# Nanobody swaps against an ABM domain-containing protein

The target, an ABM domain-containing protein: MIHKLAQFTVREGKLDSAESAIRAFVSAVKASEPDTVIYAAFKKPDGYSFVHIMSFRDEEAERRHRLSEHAKLFTSALYPLCVEPPSFVDLALIGSNTDSIV

The starting nanobody, numbered sequentially: QVQLAETGGGLVQPGGARTLSCAASESISSLYFLGWYRQAPGKPRELVAEISRRGNTKYGDSLKGRFTISRDNAANTVNLQMNNLAPEDTALYYCNAEKYEGMIADDYWGQGTQVTVSS

A model of the two together, with the target as the first chain:
Amino acid sequence: MIHKLAQFTVREGKLDSAESAIRAFVSAVKASEPDTVIYAAFKKPDGYSFVHIMSFRDEEAERRHRLSEHAKLFTSALYPLCVEPPSFVDLALIGSNTDSIV
Amino acid sequence: QVQLAETGGGLVQPGGARTLSCAASESISSLYFLGWYRQAPGKPRELVAEISRRGNTKYGDSLKGRFTISRDNAANTVNLQMNNLAPEDTALYYCNAEKYEGMIADDYWGQGTQVTVSS
């Protein structure tokens, strides 16, 4: 199981476009990526900063996610709207109340 | 961008062995998939071997047990050990790397090294 955290901040005046792109992307992941066990998109209280948490079953699941057409569309739509390129961090699972991400 | 350089090609006798090496311009520990592909004249390029960042390996169907891929993080190389070579193994062998740039994956290719198995 592979766990990642992505963070980014959207530029002023770009929130509607960014959130529309995020919703479309999450829907596409839900529809076409059964091996992406978690993809959860969150907005921070400032209204401009975002956190995405994702869990892939294995390296091939992450590879399929990153090579997908919906990931390319999302990157093209979102990255120009960000203050700087989104950051990605690998996470190690310490514990979970569910077995689905172990 | 990631640059890949293959070495170790050349002329080999049937039944012989050879090790191909691929050097990368950045740390191979940051590359998610590293692999070897080959292309013989008039044939499509085919997977020979691939190794993931976590060390999982995958081989082309026709290569069972004769070829071994490994990574050497200290030398910053990905290597292909080829044993019991036959004329049908004659091909241009390419190193490939897959790197994740932000959200999506990008592919990088070397120029290739020729392996020729003579009669």

All structures and binding outcomes here are computed predictions, not measurements.

## CDR contacts with the target's helices and strands

Trial 1 makes the binder swaps F33→V, G102→R and I104→D. F33 rests against target E59 and R63, G102's backbone hydrogen-bonds to target R66, and I104 touches target A71 and K72. After these swaps, the binder shows a large predicted loss in affinity. No reliable pose emerges, so the cause is unclear, and the starting design remains the parent.

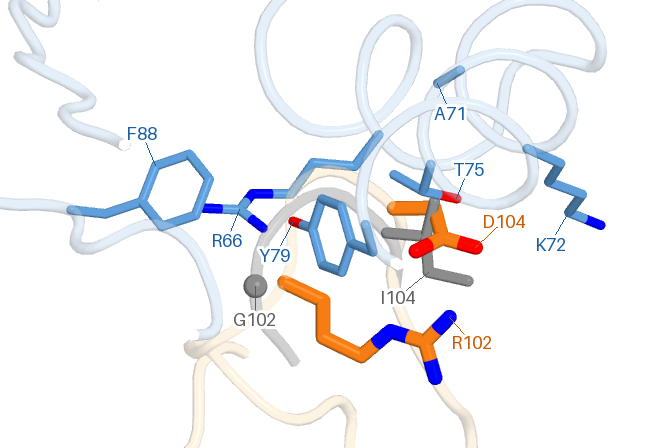
I104→D and G102→R near target R66, A71 and K72, with old side chains gray, new ones orange and target residues blue. Each close-up shows one of several predicted models, with close polar atoms joined by dashes; a bond that most other predictions lack is treated as absent in the text.

Trial 2 makes S52→W in CDR2, where serine hydrogen-bonds to target E59. Basically, the swap pushes predicted binding sharply downward. The complex cannot be placed with confidence; tryptophan removes the hydroxyl and may be too bulky here.

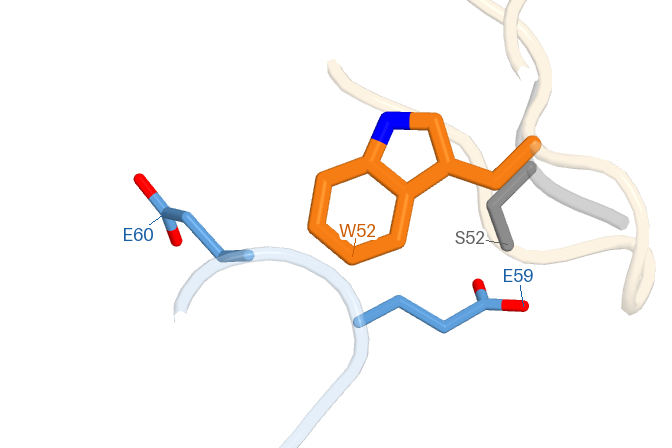
S52→W beside target E59 and E60.

Trial 3 combines F33→V, R54→V and Y100→N. F33 contacts target E59 and R63, R54 meets target I2 and E59, and Y100 lies against target E62 and R66. The resulting nanobody is predicted to be a far looser binder than the parent. Its pose is uncertain, though lost aromatic packing is a plausible cause.

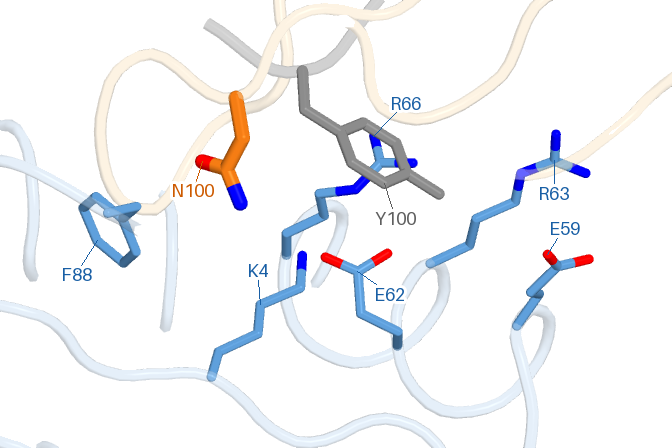
Y100→N near target E62, R63 and R66.

Trial 4 makes M103→W in CDR3. Methionine sits among target F25, A71, F74 and F88, with backbone hydrogen bonds to target R66 and Y79. In summary, predicted binding moves upward, and this variant becomes the parent. Tryptophan contacts target A6, F8, F25, F74, L78, Y79, P86 and F88 and hydrogen-bonds to target Y39. Binder A105 gains a backbone bond with target R66, while binder F33 leaves target E59. The indole probably fills this hydrophobic pocket between helices and strands more completely.

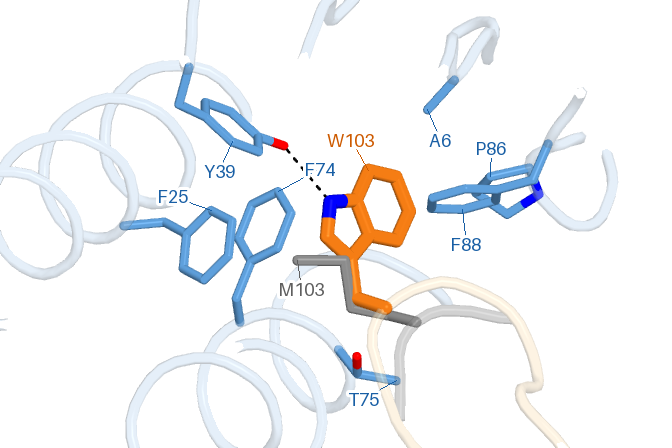
M103→W among target A6, F25, Y39, F74 and F88.

Trial 5 combines F33→Y, R54→G and D106→V. F33 touches target R63, R54 contacts target I2 and E59, and D106 has no steady partner. This variant probably binds more strongly, by prediction, and all three swaps carry forward. Y33 adds a hydrogen bond to target E60, G54 keeps only the backbone bond to target E59, and V106 remains free. Binder E50 also no longer sits close to the like-charged target E60. Better polar matching may explain the gain, but no swap is isolated.

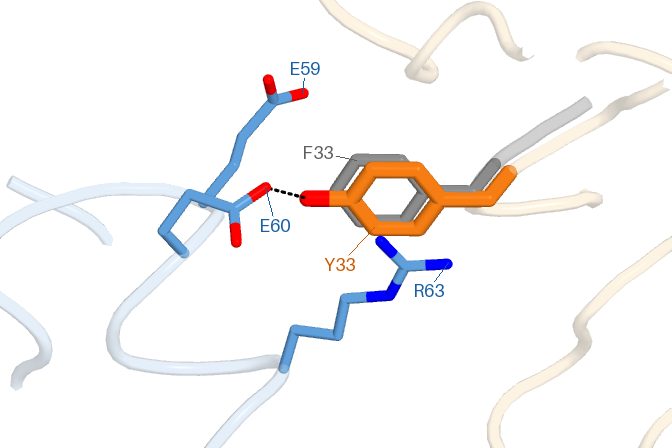
F33→Y beside target E59, E60 and R63.

## The CDR3 loop and its CDR1 and CDR2 neighbours

Trial 6 makes Y32→R, S52→Y and G102→W. The old residues hydrogen-bond to target K4, E59 and R66 respectively, glycine through its backbone. With these swaps, the modelled binder ends up binding far worse. No dependable pose results; crowding at binder positions 52 and 102 is one possibility.

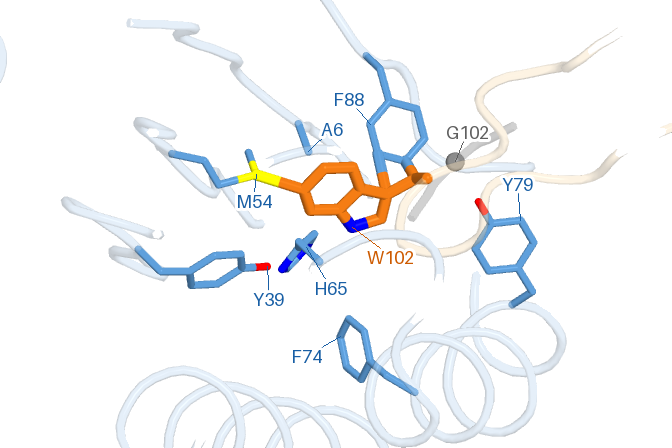
G102→W with target Y39, H65, F74 and Y79.

Trial 7 combines E101→F, G102→V and I104→D. E101 grazes target Y79, G102 bonds to target R66, and I104 rests on target A71 and K72. After the swaps, expected affinity falls far below the parent's. The new contacts are unresolved. Valine may restrict the loop's backbone, and aspartate may substitute poorly for nonpolar packing.

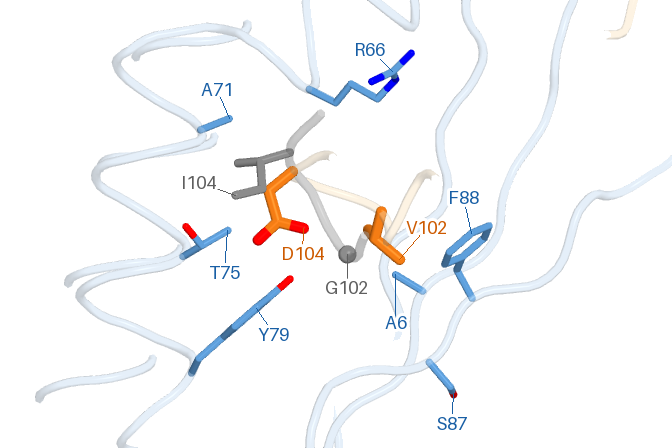
G102→V and I104→D near target R66, A71 and Y79.

Trial 8 makes S30→N, N56→K and T57→L. Only N56 has a steady contact, a hydrogen bond to target E59. Basically, predicted binding goes nowhere, and the parent stays. K56 only brushes target E59 and E60, while N30 and L57 find no lasting partner. The lost bond seems dispensable, unless lysine's charge compensates.

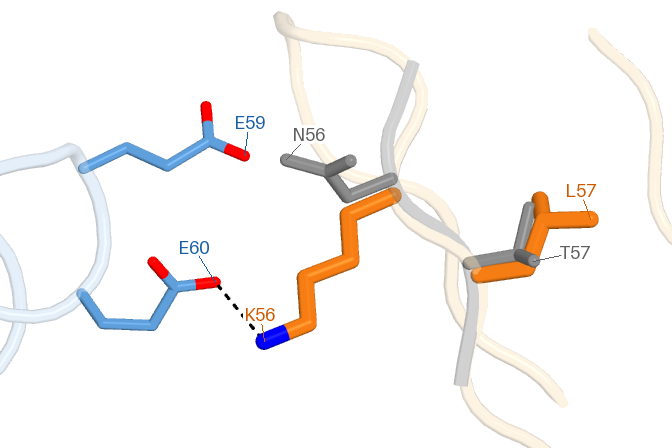
N56→K and T57→L with target E59 and E60.

Trial 9 combines E50→Y, Y100→G and I104→P. E50 forms a salt bridge with target R63, Y100 lies on target E62 and R66, and I104 meets target A71 and K72. The result is a much looser predicted binder than the parent. Without a trustworthy pose, lost charge pairing, lost packing and an altered loop shape all remain candidate causes.

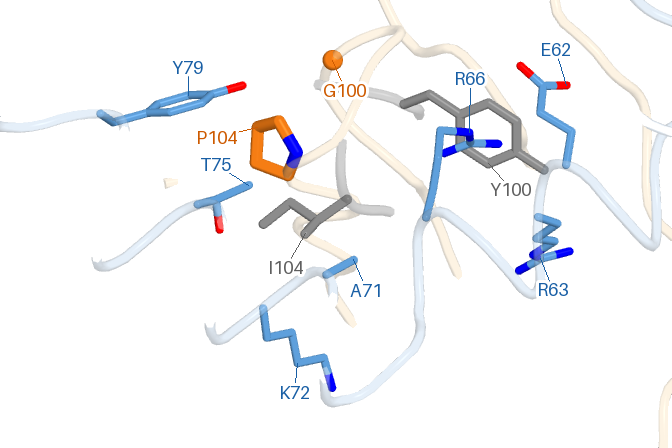
I104→P and Y100→G near target E62, R66, A71 and K72.

## Around target K4, E59 and R63

Trial 10 makes Y33→N, S52→T and N56→I. Y33 contacts target E60 and R63, while S52 and N56 hydrogen-bond to target E59. In summary, predicted binding heads steeply downward. N33 scarcely reaches target R63, and T52 and I56 hold no steady contact. Binder Y32 and R53 also lose their bonds to target K4 and D90, suggesting that this whole side loosens.

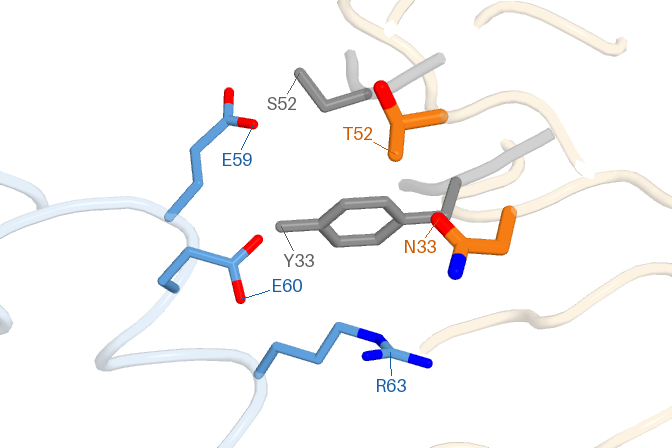
Y33→N and S52→T beside target E59, E60 and R63.

Trial 11 combines Y32→D, Y33→F and W103→F. The old residues hydrogen-bond to target K4, E60 and Y39 respectively; Y33 also leans on target R63, and W103 fills the pocket. The variant is predicted to bind about as strongly as the parent, which is retained. Those hydrogen bonds vanish, binder R53 loses its salt bridge to target D90, and binder E50 again approaches target E60. Yet F33 still meets target R63 and F103 keeps much of the pocket, so aromatic packing may matter more than these bonds.

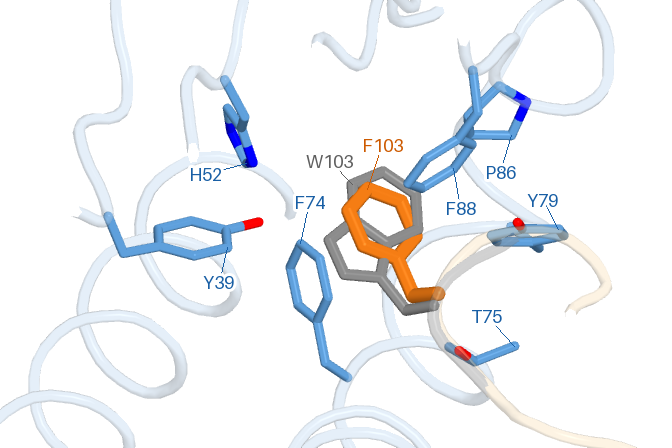
W103→F among target Y39, F74, Y79 and F88.

Trial 12 makes S29→T, Y32→N and D107→S. Y32 hydrogen-bonds to target K4; the others have no stable partner. With this set, the binder ends up with better predicted binding and becomes the parent. None of the new residues touches the target steadily, so the contacts do not explain the gain.

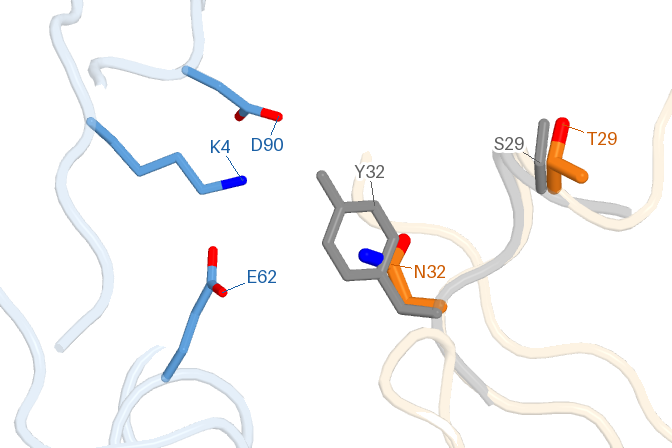
Y32→N and S29→T with target K4, E62 and D90.

Trial 13 combines E50→Q, G54→Q and Y100→F. E50 pairs with target R63, G54's backbone bonds to target E59, and Y100 rests on target E62 and R66. After the swaps, the binder shows a predicted loss in affinity. Q50 now hydrogen-bonds to target R63, Q54 adds packing against target E59, and binder F100 and E98 add packing against target R63. That extra contact may not repay the lost salt bridge, although the other swaps could contribute.

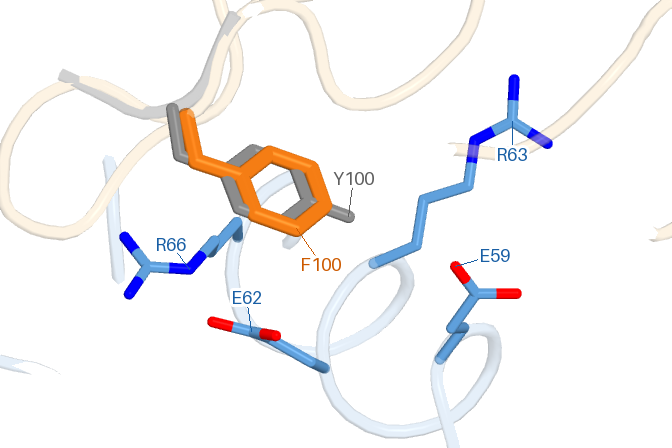
Y100→F beside target E62, R63 and R66.

## Around target R66 and the hydrophobic pocket

Trial 14 makes E98→H, Y100→D and G102→T. E98 forms a salt bridge with target R63, Y100 touches target E62 and R66, and G102 bonds to target R66. Basically, these swaps drive computed binding far downward. No convincing pose forms. Histidine gives up the negative charge, and aspartate may repel target E62.

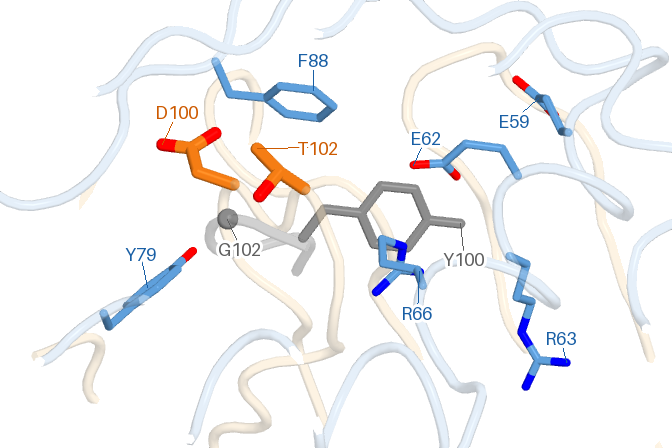
G102→T and Y100→D near target E62, R63 and R66.

Trial 15 combines S52→Y, Y100→P and G102→V. S52 bonds to target E59, Y100 covers target E62 and R66, and G102 bonds to target R66. The resulting design is expected to be a far looser binder than the parent. Its placement is unreliable; tyrosine may crowd CDR2, while proline and valine may distort CDR3.

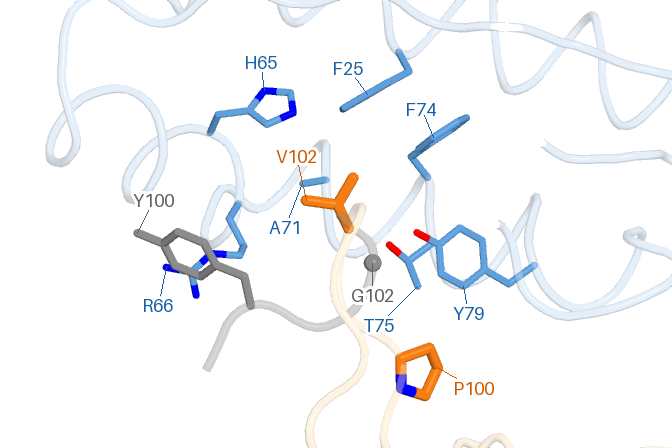
G102→V and Y100→P with target H65, R66 and Y79.

Trial 16 makes E50→K, W103→I and I104→D. E50 pairs with target R63, W103 occupies the pocket, and I104 touches target A71 and K72. As for this combination, predicted binding ends up much worse. No contacts can be assigned confidently, but lysine could repel target R63 and isoleucine could underfill the pocket.

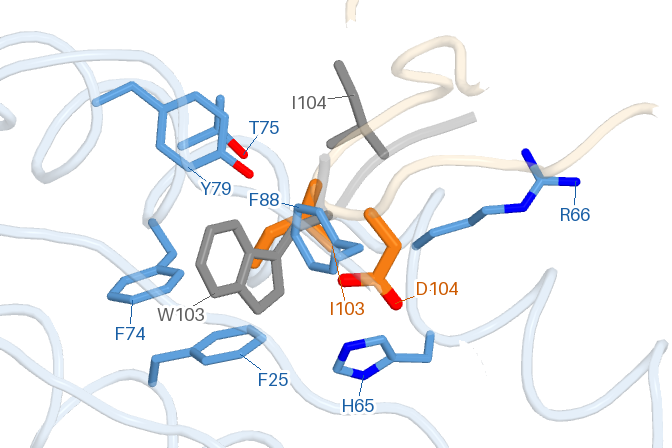
W103→I and I104→D with target F25, F74, Y79 and F88.

## The whole interface

The best design comes from trial 12 and is predicted to bind far better than the start. It carries S29→T, Y32→N, F33→Y, R54→G, M103→W, D106→V and D107→S.

Its sequence: QVQLAETGGGLVQPGGARTLSCAASESITSLNYLGWYRQAPGKPRELVAEISRGGNTKYGDSLKGRFTISRDNAANTVNLQMNNLAPEDTALYYCNAEKYEGWIAVSYWGQGTQVTVSS

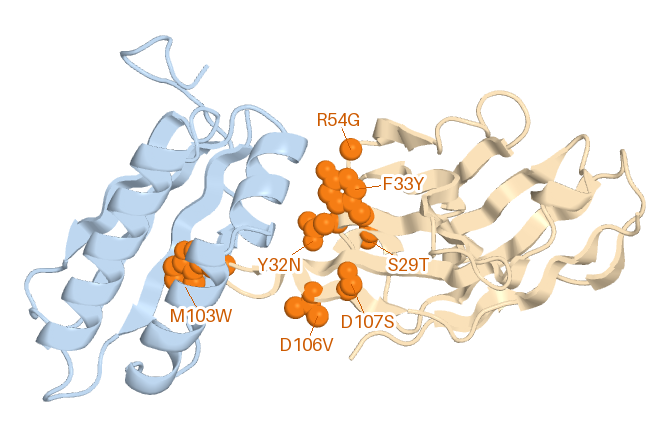
The final complex, with the target pale blue, the binder pale orange and side chains that differ from the start as orange spheres.

The predictions favor a large aromatic at binder position 103 for the target's hydrophobic pocket. Tryptophan gives the only gain traced to a single swap, though phenylalanine appears tolerated. Around target R63 and R66, they favor acidic binder residues at 50 and 98 and aromatic rings at 33 and 100. They also favor keeping the binder's small S52 beside target E59, flexible G102 next to the pocket residue, and nonpolar I104 against target A71 and K72. Binder positions 32, 54 and 56 seem more permissive.

The predictions argue against bulk at binder position 52, replacing G102, removing the acids at 50 or 98, losing the rings at 33 or 100, and placing aspartate or proline at 104. Apart from S52→W, these cautions rest on combined swaps, so each position's share remains uncertain.